Student: What chemistry must a binder handle on a surface that mixes exposed aromatic rings, acidic side chains and open backbone?

Tutor: Rings offer nonpolar packing, while acids and backbone groups need polar partners or water. The PhnA protein from Zooshikella presents all three. Every structure and binding effect here comes from computation, with none measured.

Student: Here is the target, possibly one domain of the protein: MAKGFQRDVLRKQQLENFTRELVRRYSAQCELCGARKTKLTVFEVPPVSTEINIEHCILLCETCLQQISHPKLRNIDHWRCLATAVWSEHLAAQVMAVMLTRYFAKEYDWAANLEDTLYLSPEADQWLSEIESFV

And here is the starting minibinder, our first template: QDLLRLFGKLLAEYGSKEGRKAFKEFKKKYGNSPKHRKELEEIIEEAFKSGKDPKEAVEEAQKEMIEKFLNQ

Backbone model:
Amino acid sequence: MAKGFQRDVLRKQQLENFTRELVRRYSAQCELCGARKTKLTVFEVPPVSTEINIEHCILLCETCLQQISHPKLRNIDHWRCLATAVWSEHLAAQVMAVMLTRYFAKEYDWAANLEDTLYLSPEADQWLSEIESFV
Amino acid sequence: QDLLRLFGKLLAEYGSKEGRKAFKEFKKKYGNSPKHRKELEEIIEEAFKSGKDPKEAVEEAQKEMIEKFLNQ
């Protein structure tokens, strides 16, 4: 219990150290919904490994972060932003957007139609294939 | 590869539901075939060659894709 808490604090501090670089790389915005001038938190796109990797991290606003973490709070109107996010040039952001799109495609025609149009790189395909049902 | 990604984006913007589903079925059946991918790329290039607006070009390309690779 105490050791796991200390490791969690250290991991969060290490991820916070990525914030400046991610802000520089990706225009200081939420990488899913595009929100600007708001608090952005480093989020690890699944699968989460024991060692952190900035290439698996994206910046998220509070709204996106809370909705990813709490499925019952997910507002489908918010996630219309996936129509843009699935085309992200940032691989980790694209993977997360596609994962969410697949989740919503089970119920929503617009997400299923969007999913039908995707032609993914081998790297994105491999990443998605390594993910168990996260969402 | 890059052309097929771009075509998917154009289908998302301008394609019909049938065209989008046909693209999904093409990827499922022929995604591992360089020959069939090249043939689809040629269809896309030909549709955009004439200077048509993007919506008309997408409609032509998706129709040709369906006829060539997927039974009616």
């Amino acid at each position: 219990m105490a050791k796991g808490f200390q490791r969690d604090v250290l991991r969060k501090q290490q991820l916070e150290n990525f914030t400046r670089e991610l802000v520089r790389r990706y225009s200081a915005q939420c990488e899913l919904c595009g929100a600007r001038k708001t608090k952005l938190t480093v989020f690890e796109v699944p699968p989460v490994s024991t060692e952190i990797n900035i290439e698996h991290c994206i910046l998220l606003c509070e709204t996106c972060l809370q909705q990813i973490s709490h499925p019952k709070l997910r507002n489908i109107d918010h996630w219309r932003c996936l129509a843009t996010a699935v085309w992200s040039e940032h691989l980790a952001a694209q993977v997360m957007a596609v994962m969410l799109t697949r989740y919503f495609a089970k119920e929503y025609d617009w997400a299923a139609n969007l999913e039908d149009t995707l032609y993914l790189s081998p790297e994105a395909d491999q990443w998605l294939s390594e993910i168990e049902s996260f969402v | 590869q890059d052309l097929l990604r771009l075509f998917g984006k154009l289908l998302a913007e301008y394609g019909s539901k049938e065209g989008r589903k046909a693209f999904k079925e093409f990827k499922k059946k022929y995604g591992n075939s360089p020959k069939h991918r090249k043939e689809l790329e040629e269809i896309i290039e030909e549709a955009f060659k004439s200077g048509k607006d993007p919506k008309e070009a997408v409609e032509e390309a998706q129709k040709e894709m369906i006829e060539k690779f997927l039974n009616q």

Where do they meet?

Tutor: In binder helix 1, Leu4 rests on target Tyr119, Arg5 and Lys9 meet Trp87, and Ala12 lies against Thr117. Helix 2 brings Arg20, Phe23, Lys24 and Lys27 to the target stretch from Asn113 to Tyr119.

Student: Substitutions are always in the binder, then. What do p.Gln1Ser and p.Lys52Asp do?

Tutor: This mutant is computed to be neutral, so the template stays. Gln1, at the chain's tip, packs against target Tyr119, which the shorter serine only grazes. Loop position 52 has no lasting target contact with either charge.

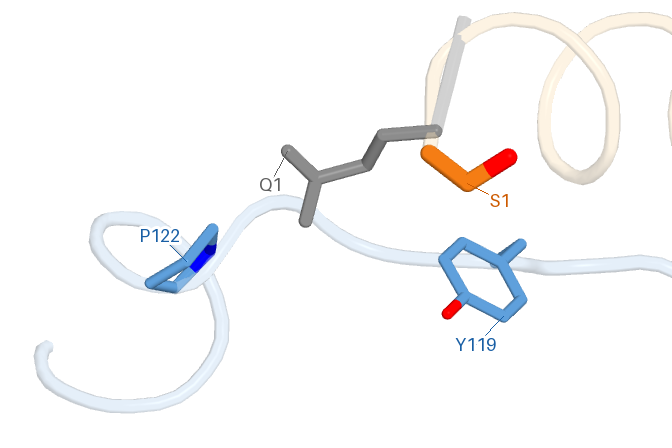
The p.Gln1Ser substitution near target Tyr119 and Pro122, with the old side chain gray, the new one orange and target residues blue. Here and below, any dashes link polar atoms that lie close in one sampled model; the text goes by what most predictions agree on, which may be fewer bonds.

Student: And p.Lys17Arg with p.Lys27Arg, in helix 2?

Tutor: The pair is computed to be strongly unfavorable, with no reliable pose. Lys17 only skims target Asp109 and Asn113, but Lys27 hydrogen-bonds to the backbone of Asp116 and Leu118 and lies against Tyr119. Arginine's broad tip may fit there poorly, though either substitution could be responsible.

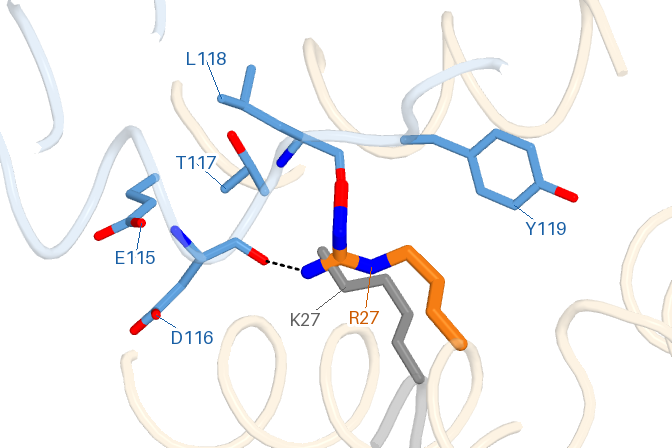
The p.Lys27Arg substitution beside target Glu115 through Tyr119.

Student: What about p.Gly8Ser in helix 1 with p.Lys21Gln in helix 2?

Tutor: They are computed to be very unfavorable, leaving the placement uncertain. Gly8 brushes target Trp87 and Thr117, and Lys21 brushes Asp116. Serine may crowd the interface, or glutamine may forfeit a useful charge.

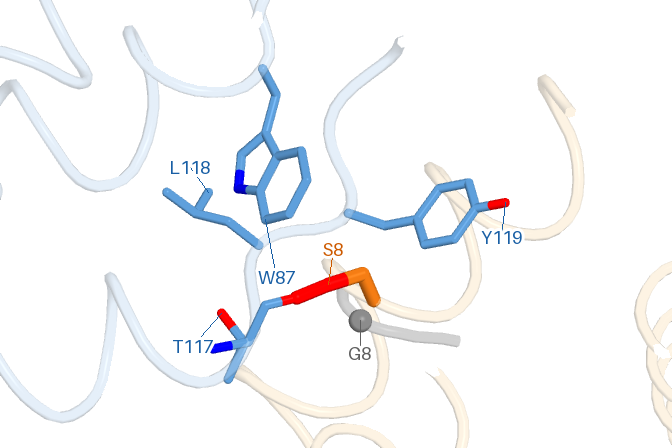
The p.Gly8Ser substitution with target Trp87, Thr117, Leu118 and Tyr119.

Student: How does p.Arg5Asp fare alone?

Tutor: It is computed to be sharply unfavorable, and no convincing complex forms. Arg5 hydrogen-bonds to the backbone of target Trp87. Aspartate is short and normally cannot donate such a bond, which plausibly explains the loss.

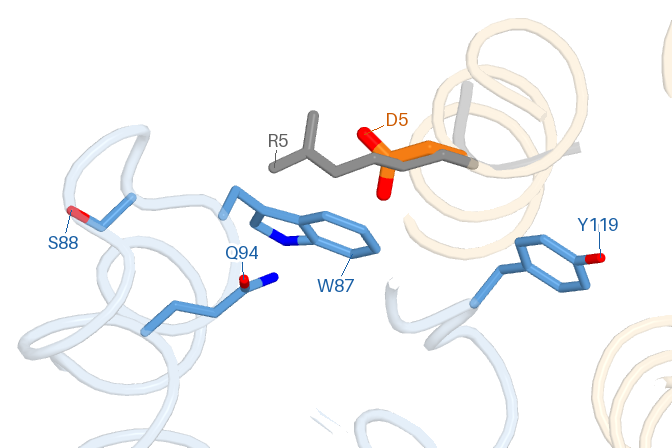
The p.Arg5Asp substitution near target Trp87, Ser88, Gln94 and Tyr119.

Student: Suppose p.Gln1Ser is paired with p.Lys24Arg?

Tutor: That mutant is computed to be favorable and becomes the template. Ser1 again loosens contact with target Tyr119. Arg24, like the lysine, packs against Asp116 and forms a salt bridge with it. Guanidinium can engage both carboxylate oxygens, making arginine the likelier contributor, although it is not tested alone.

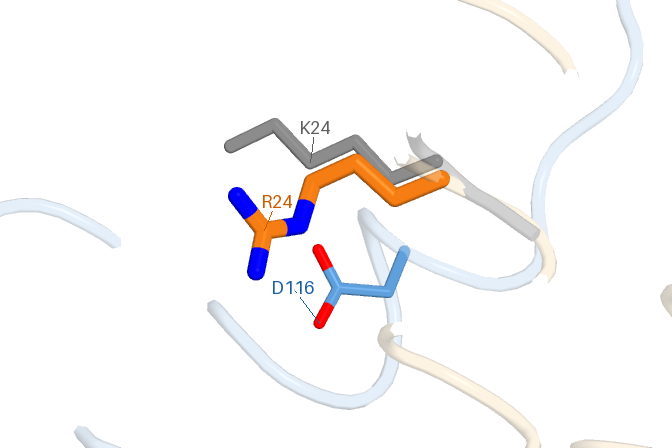
The p.Lys24Arg substitution facing target Asp116.

Student: What follows from p.Leu11Ile with p.Arg20Asn?

Tutor: A large unfavorable change is computed, without a dependable pose. Leu11 in helix 1 grazes target Thr117, and Arg20 packs against it. Both isoleucine and asparagine suit helices less well than the residues they replace, so either might unsettle this face.

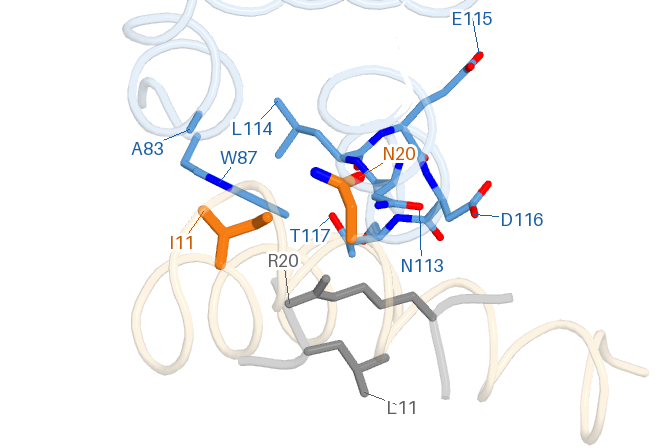
The p.Arg20Asn and p.Leu11Ile substitutions overlaid on the template's pose, near target Trp87 and Asn113 through Thr117.

Student: And p.Lys9Leu with p.Leu11Gln?

Tutor: Together they are computed to be highly unfavorable, and the docking becomes uncertain. Lys9 lies against target Trp87, an arrangement suited to its long chain and positive charge. Leucine shortens that reach, while glutamine puts a polar group by Thr117. Their effects cannot be separated.

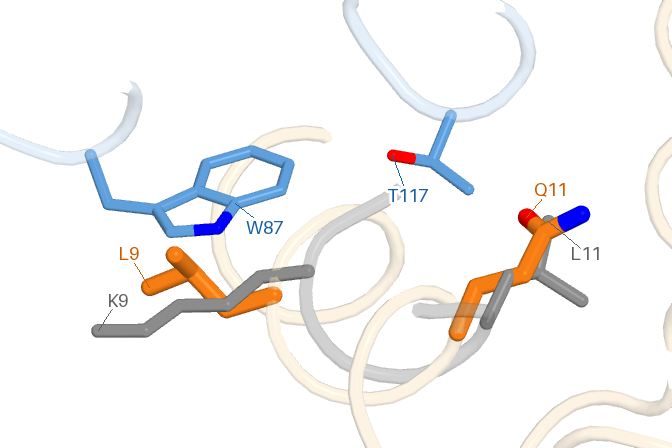
The p.Lys9Leu and p.Leu11Gln substitutions overlaid on the template's pose, with target Trp87 and Thr117.

Student: What happens with p.Ala12Val and p.Arg20Trp?

Tutor: This combination is computed to be strongly unfavorable, yielding no trustworthy pose. Ala12 and Arg20 both press on target Thr117, from different helices. A branched valine and a rigid indole may overfill that space.

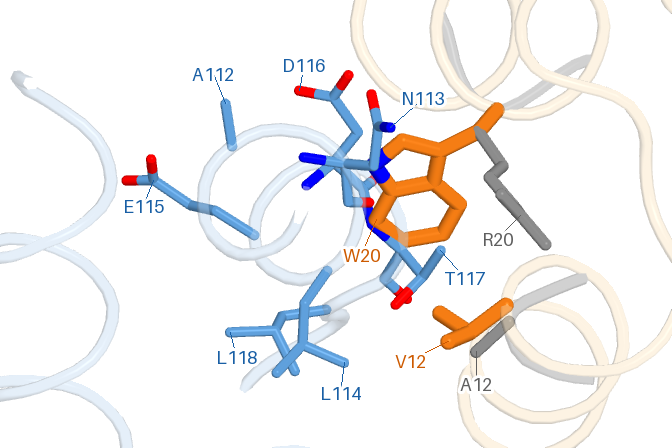
The p.Arg20Trp and p.Ala12Val substitutions overlaid on the template's pose, beside target Ala112 through Leu118.

Student: What does p.Lys17Arg do by itself?

Tutor: It is computed to be neutral and is not kept. Lysine skims target Asn113, and arginine skims both Asn113 and Asp109. That tolerance points to p.Lys27Arg as the trouble in the earlier pair, although the template has since changed.

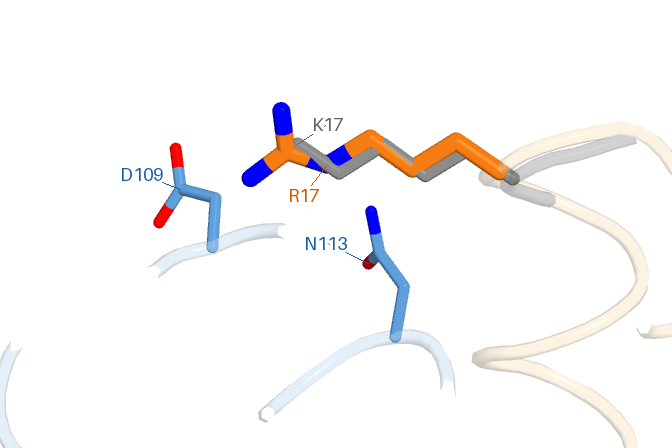
The p.Lys17Arg substitution near target Asp109 and Asn113.

Student: How about p.Lys21Asn with p.Phe23Trp?

Tutor: The effect is computed to be severely unfavorable, with no clear placement. Phe23 packs against target Thr117 and Tyr119, where a larger ring may not fit. Lys21 also loses its charge near Asp116, so the cause stays open.

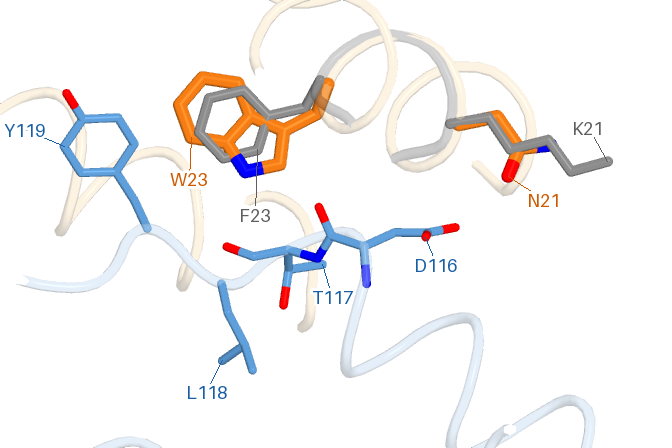
The p.Phe23Trp and p.Lys21Asn substitutions overlaid on the template's pose, beside target Asp116 through Tyr119.

Student: And p.Arg5Tyr?

Tutor: Tyrosine is computed to be favorable, giving a new template. Arg5 here has a backbone hydrogen bond to target Trp87 and a salt bridge with Glu89. Tyr5 trades these for packing against Trp87. Aromatic contact apparently outweighs the charge, whereas aspartate offers neither a ring nor a partner for Glu89.

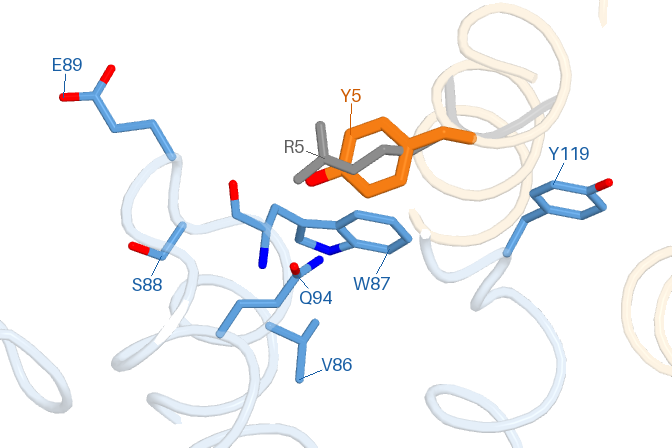
The p.Arg5Tyr substitution with target Val86 through Glu89, Gln94 and Tyr119.

Student: What about p.Arg20Ala with p.Arg37Ile, the latter in helix 3?

Tutor: This pair is computed to be favorable, and both enter the template. Arg20's packing on target Thr117 gives way to light alanine contacts with Asn113, Asp116 and Thr117. Position 37 only grazes Tyr119 either way. Meanwhile, binder Ser1 settles against Tyr119 and Leu11 against Thr117. A small, helix-friendly alanine may allow closer seating, but neither substitution can take sole credit.

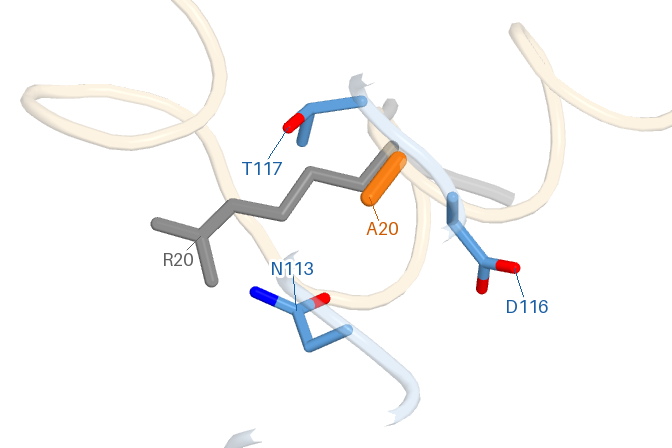
The p.Arg20Ala substitution near target Asn113, Asp116 and Thr117.

Student: Where does p.Lys9Trp lead?

Tutor: It is computed to be very unfavorable, with no credible pose. Lys9 packs against target Trp87, and a second indole does not replace it. Since the leucine mutant also fares poorly, flexibility or positive charge may matter more here than hydrophobicity.

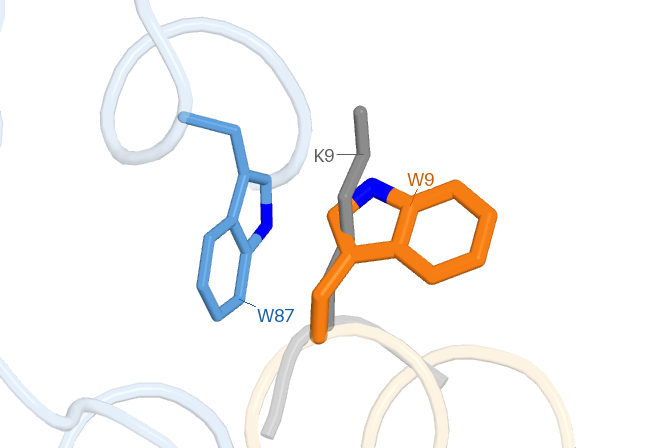
The p.Lys9Trp substitution overlaid on the template's pose, beside target Trp87.

Student: And p.Leu4Tyr with p.Ala12Ile?

Tutor: These are computed to be strongly unfavorable, and the pose is unresolved. Leu4 rests on target Tyr119 and Ala12 on Thr117. Both grow, so crowding is plausible, as with valine at 12, but neither is isolated.

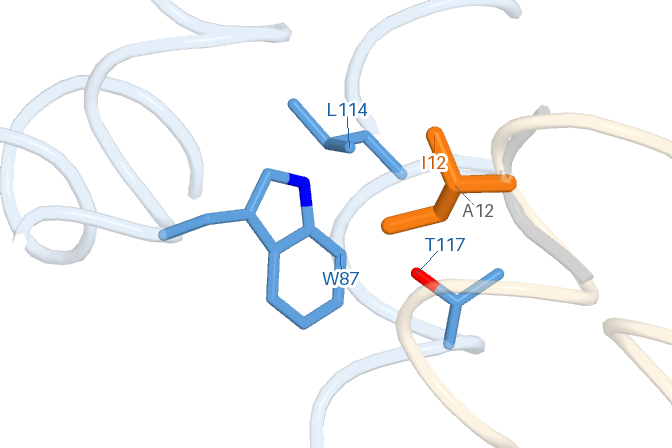
The p.Ala12Ile substitution overlaid on the template's pose, near target Trp87, Leu114 and Thr117.

Student: What does p.Lys17Glu do?

Tutor: Reversing the charge is computed to be highly unfavorable, and the binder shifts. Lysine brushes target Asp109 and Asn113, while glutamate keeps no stable contact. With arginine tolerated, repulsion from this acidic surface is a reasonable inference.

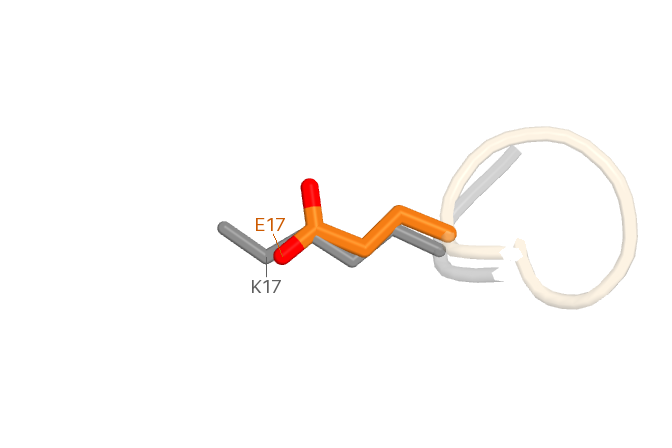
The p.Lys17Glu substitution, with the old binder overlaid on the new pose and no target residue close enough to draw.

Student: How does p.Lys27Asn compare?

Tutor: Asparagine is computed to be sharply unfavorable, leaving no reliable complex. It is probably too short to reproduce lysine's hydrogen bonds to the target's Asp116 and Leu118 backbone, or its packing on Tyr119. Taken with the arginine mutant, this suggests that both reach and tip shape matter.

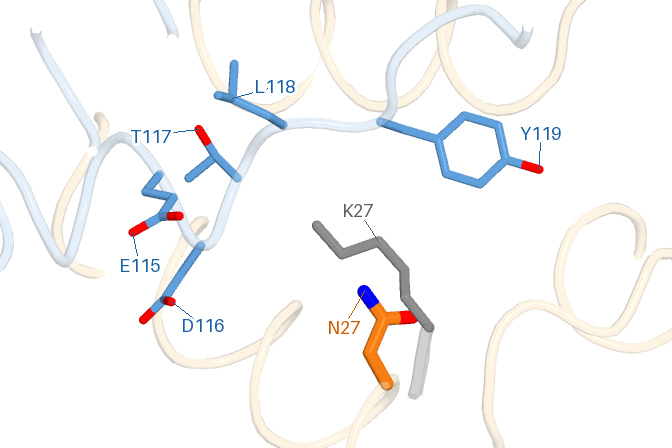
The p.Lys27Asn substitution overlaid on the template's pose, beside target Glu115 through Tyr119.

Student: And p.Gly8Arg?

Tutor: A large unfavorable effect is computed, with the placement in doubt. Gly8 sits just against target Trp87 and Thr117. The serine mutant also loses its pose, so there may be no room for a side chain.

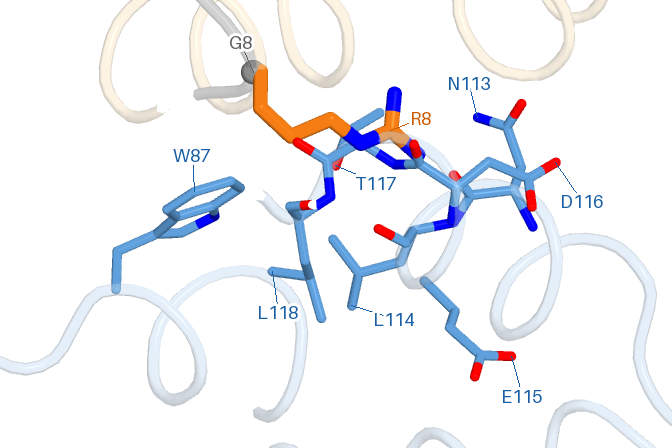
The p.Gly8Arg substitution overlaid on the template's pose, near target Trp87 and Asn113 through Leu118.

Student: What about p.Leu4Phe with p.Phe23Ile?

Tutor: The mutant is computed to be severely unfavorable and has no dependable pose. Leu4 and Phe23 both pack against target Tyr119, with Phe23 also covering Thr117. The replacements remain hydrophobic, so shape probably matters at one or both positions.

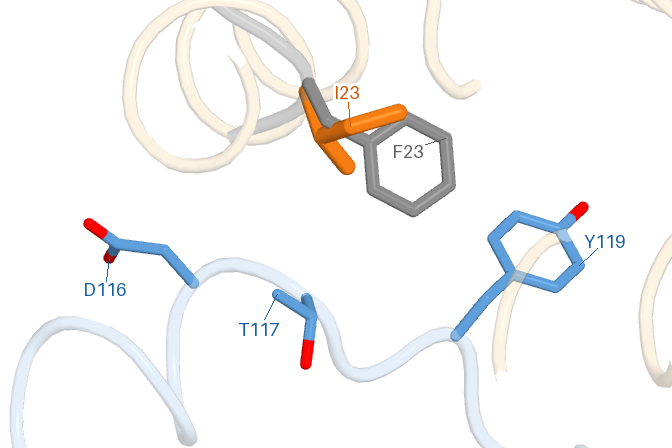
The p.Phe23Ile substitution overlaid on the template's pose, with target Asp116, Thr117 and Tyr119.

Student: And p.Ala20Glu with p.Arg24Gln?

Tutor: They are computed to be strongly unfavorable, with no convincing placement. Glutamine cannot keep Arg24's salt bridge to target Asp116, and glutamate adds negative charge where Ala20 brushes that same acid. Either could do the damage.

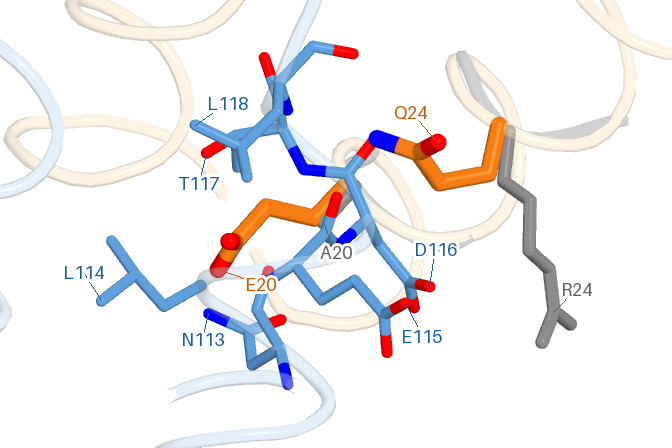
The p.Ala20Glu and p.Arg24Gln substitutions overlaid on the template's pose, beside target Asn113 through Leu118.

Student: Which design comes out best overall?

Tutor: The template carrying p.Gln1Ser, p.Arg5Tyr, p.Arg20Ala, p.Lys24Arg and p.Arg37Ile. It is computed to be far more favorable than the start, with a confidently predicted interface. Its sequence is: SDLLYLFGKLLAEYGSKEGAKAFREFKKKYGNSPKHIKELEEIIEEAFKSGKDPKEAVEEAQKEMIEKFLNQ

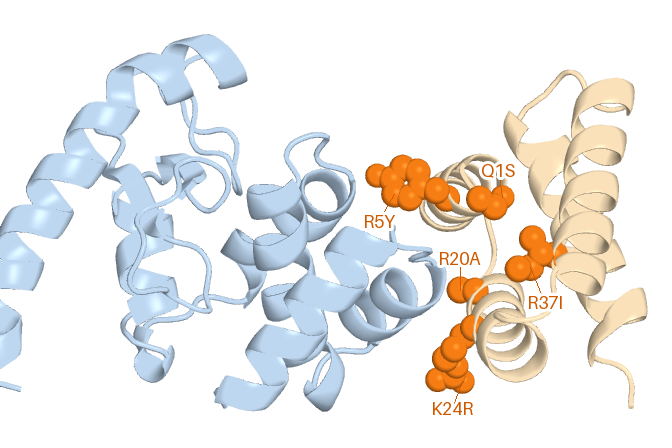
The final complex, with the target pale blue, the binder pale orange and side chains that differ from the start as orange spheres.

Student: So what does this target want from a binder?

Tutor: The predictions favor Tyr5 and a flexible Lys9 against target Trp87, with Tyr5 also hydrogen-bonding to its backbone in the final model. Binder Ser1, Leu4, Phe23 and Lys27 surround target Tyr119, while Leu11, Ala12 and Phe23 cover Thr117. Positive side chains suit the polar part: Arg24 pairs with Asp116, Lys27 reaches the Asp116 and Leu118 backbone, and position 17 accepts lysine or arginine.

They also favor glycine at 8 and, less certainly, alanine at 12 and 20. They argue against acids at 5 and 17, tryptophan at 9 and replacing Lys27. Paired substitutions add a more tentative warning against reshaping Leu4 or Phe23, or removing positive charge near target Asp116.